An exposed leucine lies at the center of this site, flanked by small alanines and ringed by charged side chains. It belongs to the addiction module toxin RelE from an unclassified Acidobacteriota bacterium, and the sequence used may be just one domain of that protein.

Target sequence: MIIITEERLIEYTKQHPDAASSLLRWGALVRAAKWRNVADTRRTFSHADPVGQCTIFNIKGNDYRLITGIDYGLQTVSLKHFLTHSEYNRGGWKKNC

Starting design, a 79-residue minibinder: SSAERERAANEALRAGALEMADELREELGERYRGERRFRRRINRLLDRFGREARRRPADRVAAIIRRFDRELADLIRNR

This is the structural model for those sequences.
Amino acid sequence: MIIITEERLIEYTKQHPDAASSLLRWGALVRAAKWRNVADTRRTFSHADPVGQCTIFNIKGNDYRLITGIDYGLQTVSLKHFLTHSEYNRGGWKKNC
Amino acid sequence: SSAERERAANEALRAGALEMADELREELGERYRGERRFRRRINRLLDRFGREARRRPADRVAAIIRRFDRELADLIRNR
């Protein structure tokens, strides 16, 4: 997969240093992956959660949520939001999905 | 200051990158358990990544990560 907002991944690690290894590992595995559908995505990340046009990943256990857009045809992943558990539960991110 | 915050952020990125390398060594080692030669190739890439991430200036770590990600993706696709 191609991460089309790559610089955001580095920015997120700088904003949340405790999540850096988990975010960087996520990025490495995504770039090595070739996902055709959500079932393939779940083989790489078993807790991946499709919500509308978004796919949500757990980062550093339950501490963070990474909100993405996946285009399986173009093989691209865009980074939309990186949220703490409490920010995620407020639900504001859904309007962009 | 802005420069001090940037230096601290880059050092945190280095630490995260090195921790990521340790995690990937374990995870990919398990995933490719029966592929001894391929695991050696992964481990050589991880060793080089770890050395570069430790030795280079912290402001170069983001570029080192991008190169590693490309090389790992190529290695896995071409196994």

All structures and outcomes here are computer predictions, and none is a measurement.

The binder lays its first and third helices across a mostly helical patch. Its L13, M20 and I65 meet that central leucine, target L24, while its E6, E27 and D69 form salt bridges with target K14, R25 and R31, respectively. Both chains have an E6 and an L24, so watch which is meant. Every mutation is in the binder, and each variant is built on the running best and compared with it.

## Variant 1: I76->E

Binder I76, near the end of the third helix, rests against target A32. With glutamate there, predicted binding is much weaker.

E76 still reaches A32, and a salt bridge appears between binder R66 and target E6. An alanine methyl offers nothing to a carboxylate, so the likely cost is trading a hydrophobic contact for a partly buried charge.

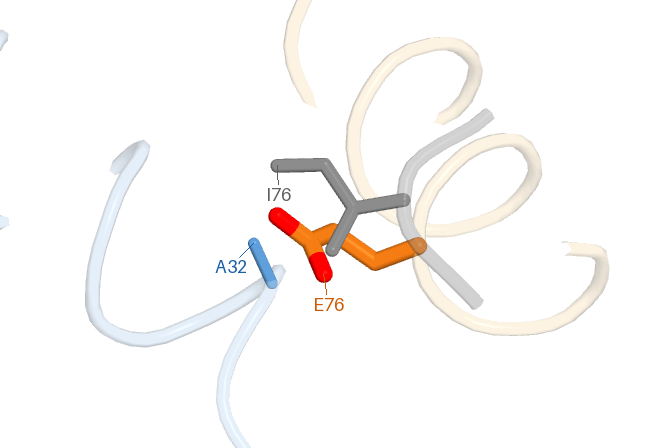
I76->E beside target A32, with the old side chain in gray, the new one in orange and target residues in blue. In every panel, a dashed line is a polar contact in that particular model; the text counts only contacts that most of the models share.

## Variant 2: N10->E/A73->Y

In the first helix, N10 hydrogen bonds to target K14. In the third, A73 sits against target R31 and A32. The modelled interaction gets far weaker when both are replaced.

No reliable bound arrangement emerges, so there are no new contacts to inspect. Glutamate seems a reasonable partner for lysine, whereas tyrosine may overfill an alanine's space, but this pair cannot separate the two effects.

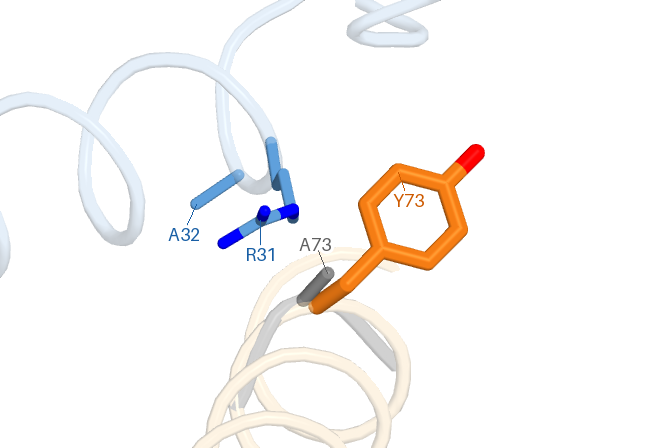
A73->Y with target R31 and A32.

## Variant 3: A9->P

Binder A9 lies in the first helix, touching target K14. Proline at this position is computed to be unfavorable.

P9 keeps the K14 contact, so the contacts don't explain the drop. Proline lacks the amide hydrogen that helical hydrogen bonding needs, and it may strain the stretch that presents binder E6 and N10 to the lysine.

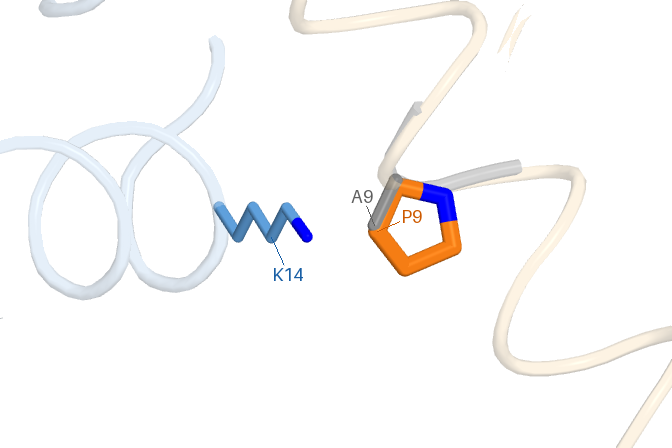
A9->P next to target K14.

## Variant 4: D69->E

D69, on the binder's third helix, lies against target A28 and R31 and pairs with the arginine's charge. Lengthening it by one methylene weakens predicted binding.

E69 retains those contacts, including the salt bridge, but its carboxylate now comes close to target E6. Repulsion between the two acids is the probable penalty.

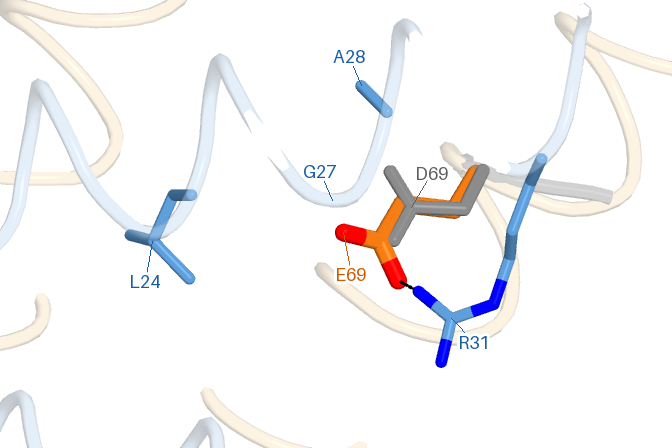
D69->E among target L24, G27, A28 and R31.

## Variant 5: E27->L/R77->A

Binder E27 forms a salt bridge with target R25, and R77 hydrogen bonds to the backbone of target R31. Replacing both with nonpolar residues is computed to be strongly unfavorable.

L27 finds target L29, while A77 makes no lasting contact. Two polar anchors are gone, and the new leucine contact apparently cannot make up for them. How the loss divides between the mutations is unknown.

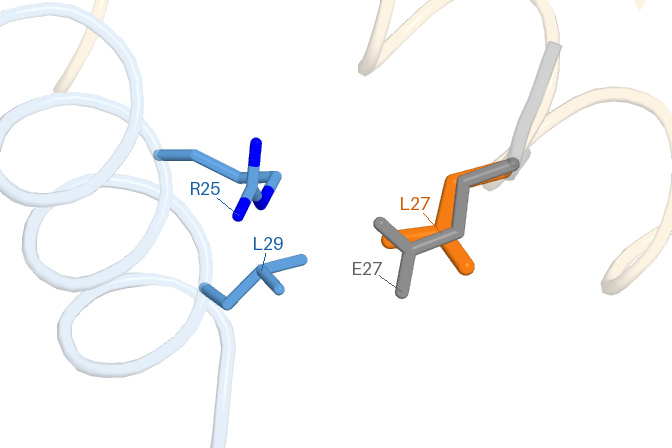
E27->L with target R25 and L29.

## Variant 6: A73->I

This mutation changes only A73, the binder's small contact with target R31 and A32. Predicted binding falls sharply.

The model cannot place this variant on the target with confidence. The third helix probably runs too close to the target here to fit a branched side chain, which would also account for the tyrosine result in variant 2.

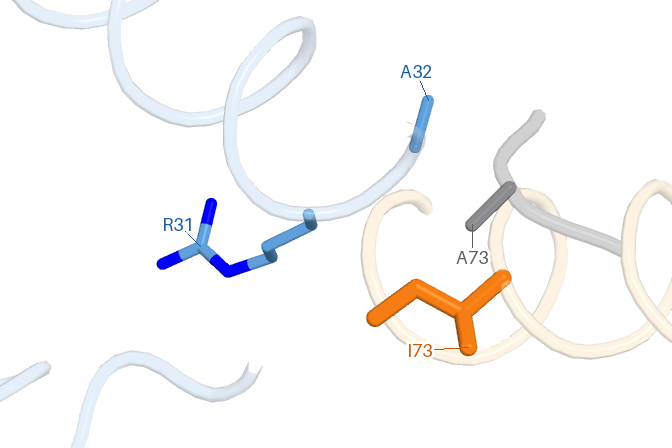
A73->I facing target R31 and A32.

## Variant 7: A62->T/L72->I

Both positions are on the fringe of the third helix's contact surface, with A62 grazing target I10 and L72 grazing target A28. The modelled interaction becomes much weaker.

T62 now packs against I10, and I72 remains marginal. Binder R66 leaves target E6 for a salt bridge with E7, and binder D69 loses its contact with A28. Both new residues are beta-branched and less comfortable in a helix, so either or both may be shifting it.

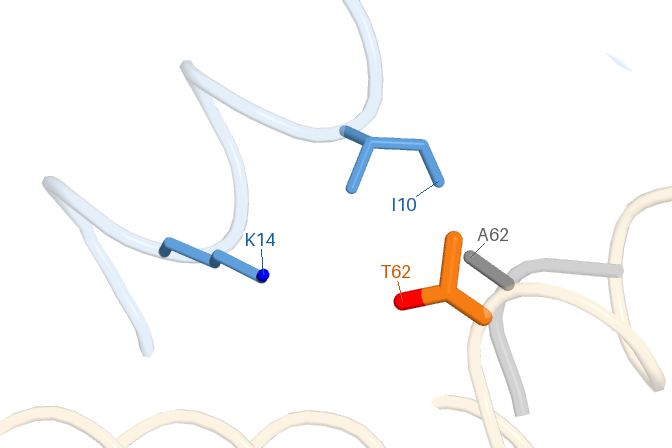
A62->T near target I10 and K14.

## Variant 8: G16->H

G16, midway along the binder's first helix, only brushes target A20, S21 and L24. Histidine there is computed to be highly unfavorable.

No dependable complex is predicted. A glycine with little contact can look like an empty pocket, but here it more likely marks a close approach between helices, with too little clearance for a ring.

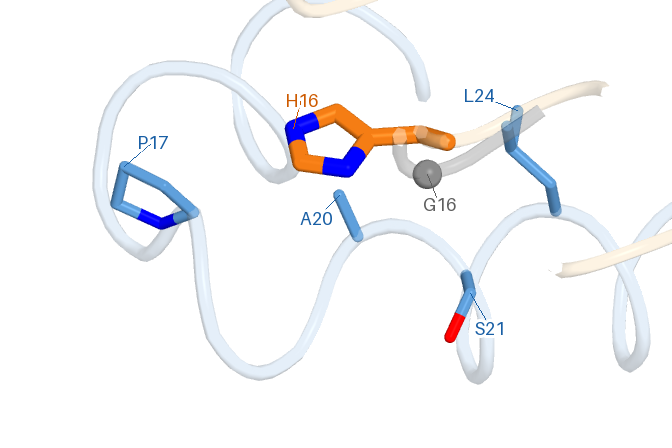
G16->H with target P17, A20, S21 and L24.

## Variant 9: A17->E

The neighboring binder residue, A17, makes faint contact with target L24. Predicted binding is far weaker with glutamate.

Again the binder has no convincing placement. A longer, charged side chain at the edge of the central hydrophobic patch would plausibly crowd it and lose hydration without gaining a partner.

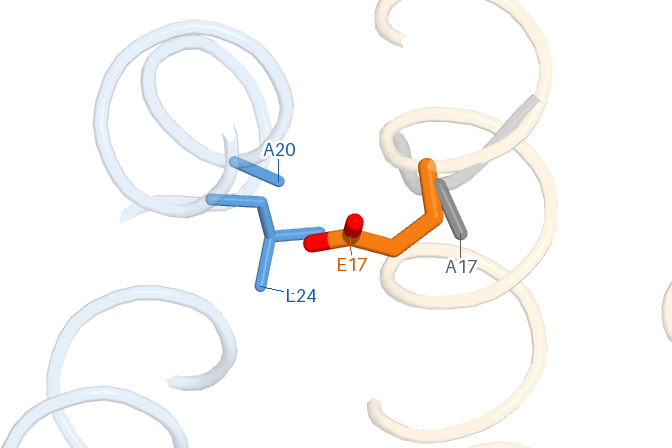
A17->E near target A20 and L24, with the variant superimposed on the earlier design's pose.

## Variant 10: E23->R

Binder E23, in the first helix, lies just within reach of target S21 and R25. Reversing its charge leaves the modelled interaction essentially unchanged.

R23 hydrogen bonds to target S21 and S22, and binder E27 packs more closely on R25, but the new positive charge also sits near R25. These effects may cancel. The mutation is not carried forward.

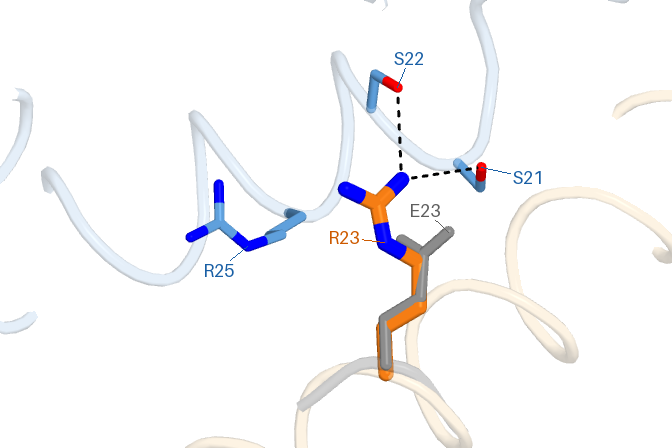
E23->R alongside target S21, S22 and R25.

## Variant 11: L72->V/A73->V

Binder L72 skims target A28, and A73 lies against target R31 and A32. Putting valine at both makes predicted binding much weaker.

There is no trustworthy pose to examine. The result fits crowding at position 73, as suspected for tyrosine and isoleucine, although shortening L72 could also loosen the binder's own packing.

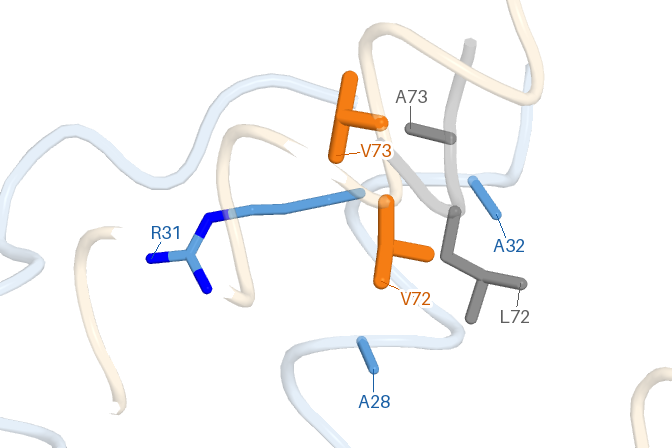
L72->V and A73->V with target A28, R31 and A32.

## Variant 12: E19->Y

E19 on the binder's first helix contacts target S21. Tyrosine is computed to be very unfavorable here.

Y19 touches the same serine and gains no other partner, so the contacts leave the size of the loss unexplained. Removing an acid from the neighborhood of a fairly basic target surface might contribute.

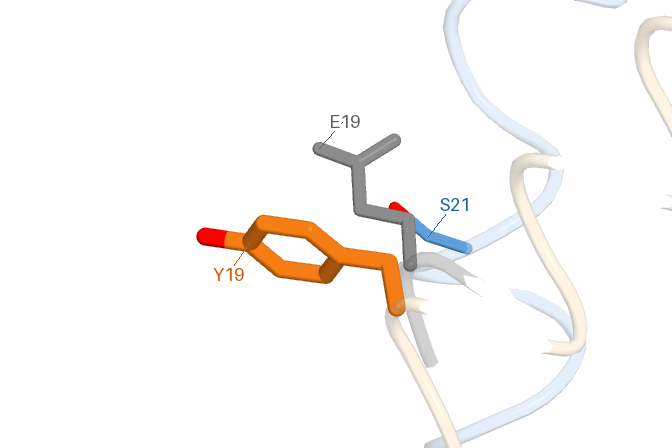
E19->Y beside target S21.

## Variant 13: L24->F

The binder's own L24, in its first helix, packs against target R25 and L29. With phenylalanine, the modelled interaction weakens greatly.

F24 keeps both partners and adds target A28, so a wider contact patch is no guarantee of improvement. The rigid ring may fit less well than leucine, though the contacts alone do not show why. The starting design is still the running best.

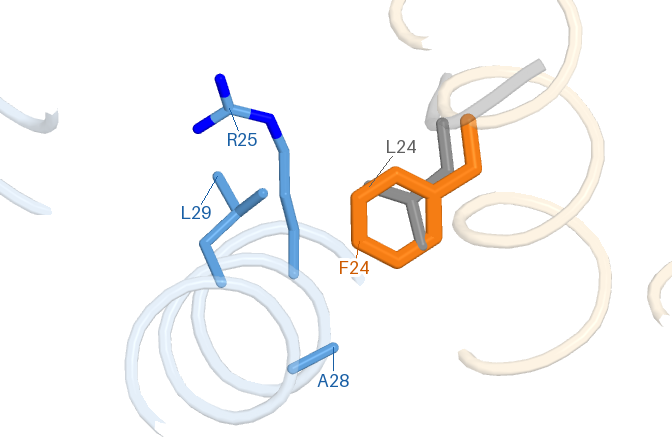
Binder L24->F against target R25, A28 and L29.

## Variant 14: R77->Q

R77, at the end of the binder's third helix, donates a hydrogen bond to the backbone of target R31. Glutamine makes predicted binding much stronger, and this variant becomes the running best.

Q77 hydrogen bonds to the backbones of both R31 and A32, and it packs against A32 and K34. Elsewhere, binder E23 gains a hydrogen bond to target S21, while binder A12 eases off target P17. A neutral amide probably suits this spot because it can cap the end of the target helix without bringing a positive charge near R31 and K34.

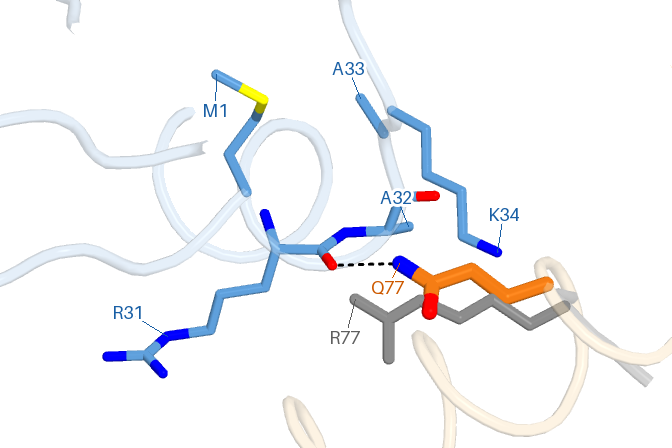
R77->Q with target M1, R31, A32, A33 and K34.

## Variant 15: R66->F

Binder R66, on the third helix, lies against target E6. The modelled interaction gets stronger with phenylalanine, which joins Q77 in the running best.

F66 contacts both E6 and I10 of the target. Binder A62 also settles against I10 and binder L13 against target T13, although the hydrogen bond from E23 to target S21 disappears. The ring likely helps by covering the exposed isoleucine and the nonpolar stem of the glutamate.

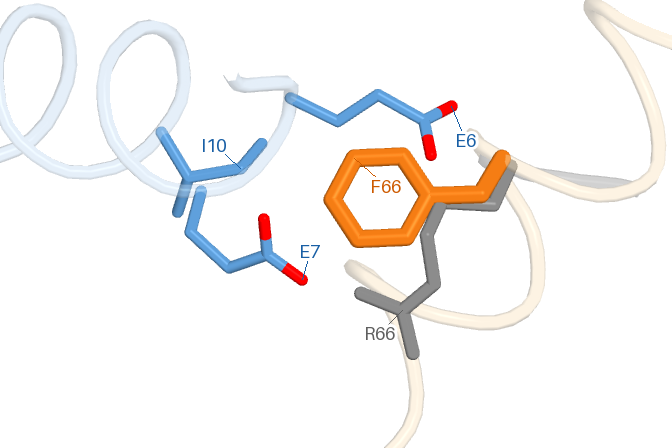
R66->F next to target E6, E7 and I10.

## Variant 16: L24->Y/I65->F

In the running best, binder L24 touches target L29, and binder I65 touches target L24. Making both aromatic is computed to be strongly unfavorable.

The prediction no longer settles on a credible complex. A ring at binder position 24 already fared badly in variant 13, so tyrosine could be enough to explain this. The separate effect of F65 is unknown.

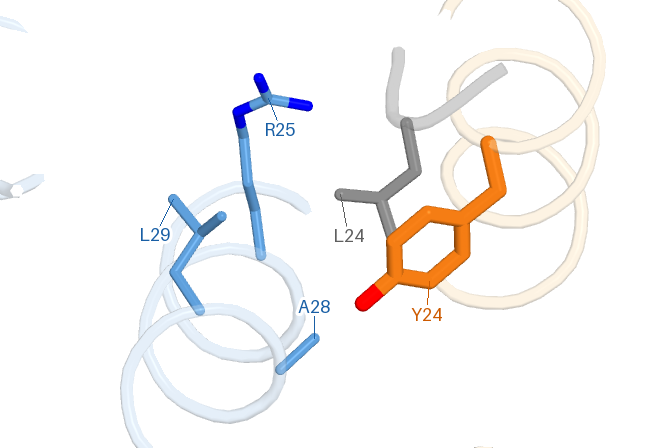
Binder L24->Y with target R25, A28 and L29.

## Variant 17: A12->W/F66->S

Binder A12 has an on-and-off contact with target P17, and F66 covers target E6 and I10. Predicted binding drops steeply after the double mutation.

W12 lies against P17, but S66 hardly reaches E6. Binder L13 and A62 both lose target I10, and binder N10 loses its hydrogen bond to target K14. Uncovering I10 is a plausible cause, though the bulky tryptophan could also be displacing the first helix.

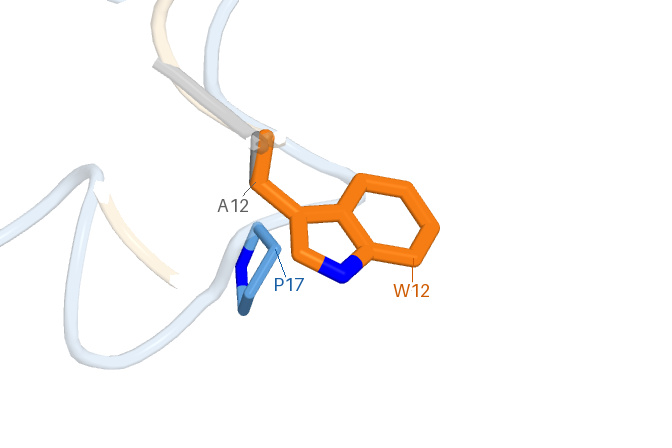
A12->W beside target P17.

## Variant 18: G16->A/D69->F

Binder G16 lightly touches target A20, S21 and L24. D69 rests on target A28, and its original salt bridge to R31 is not seen in the running best. Together, the mutations strengthen the modelled interaction, and both are kept.

A16 packs against A20 and S21, while F69 spreads across target L9, L24, G27, A28 and R31. Binder L13 gives up target T13 and L24, and A62 gives up I10. A methyl probably fits where histidine could not, and it should also steady the helix. The phenyl ring appears to fill a shallow hollow over G27 while removing an acid near target E6. Neither mutation was tried alone, so the credit cannot be divided.

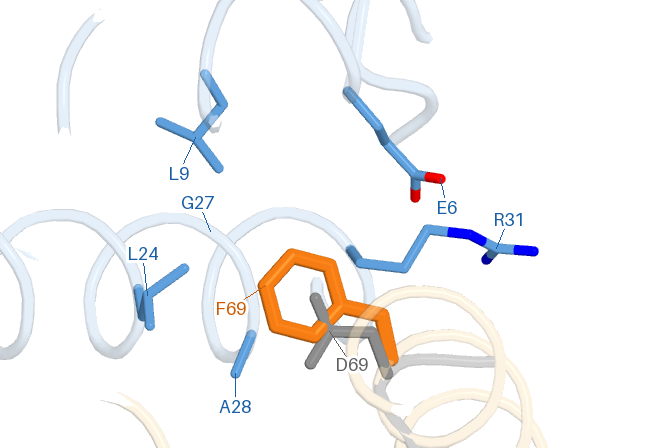
D69->F among target E6, L9, L24, G27, A28 and R31.

## What this target wants

The best design overall is variant 18, carrying G16->A/R66->F/D69->F/R77->Q. Its interface is modelled with confidence, and its predicted binding is much stronger than that of the starting design.

Final sequence: SSAERERAANEALRAAALEMADELREELGERYRGERRFRRRINRLLDRFGREARRRPADRVAAIIFRFFRELADLIQNR

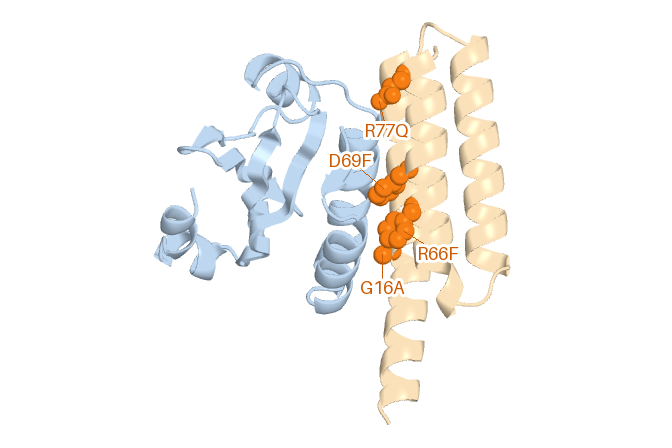
The final complex, with the target in pale blue, the binder in pale orange and the side chains changed from the start as orange spheres.

The predictions favor a hydrophobic center with polar anchors at its edges. On the binder's third helix, that means phenylalanine at 66 over target I10, nonpolar I76 against target A32, and a neutral amide at 77 for the target backbone at R31 and A32, the clearest single gain. Phenylalanine at 69 over target G27 is favored together with alanine at 16.

Binder L13, M20, L24 and I65 complete the packing on target I10, L24 and L29. Binder E6 and N10 hold target K14, and E27 pairs with target R25. These contacts persist from start to finish, though most were never tested individually.

The predictions favor keeping binder positions 16, 17 and 73 small, with alanine at each. They disfavor rings at 19 and 24, glutamate at 17, 69 or 76, and proline at 9.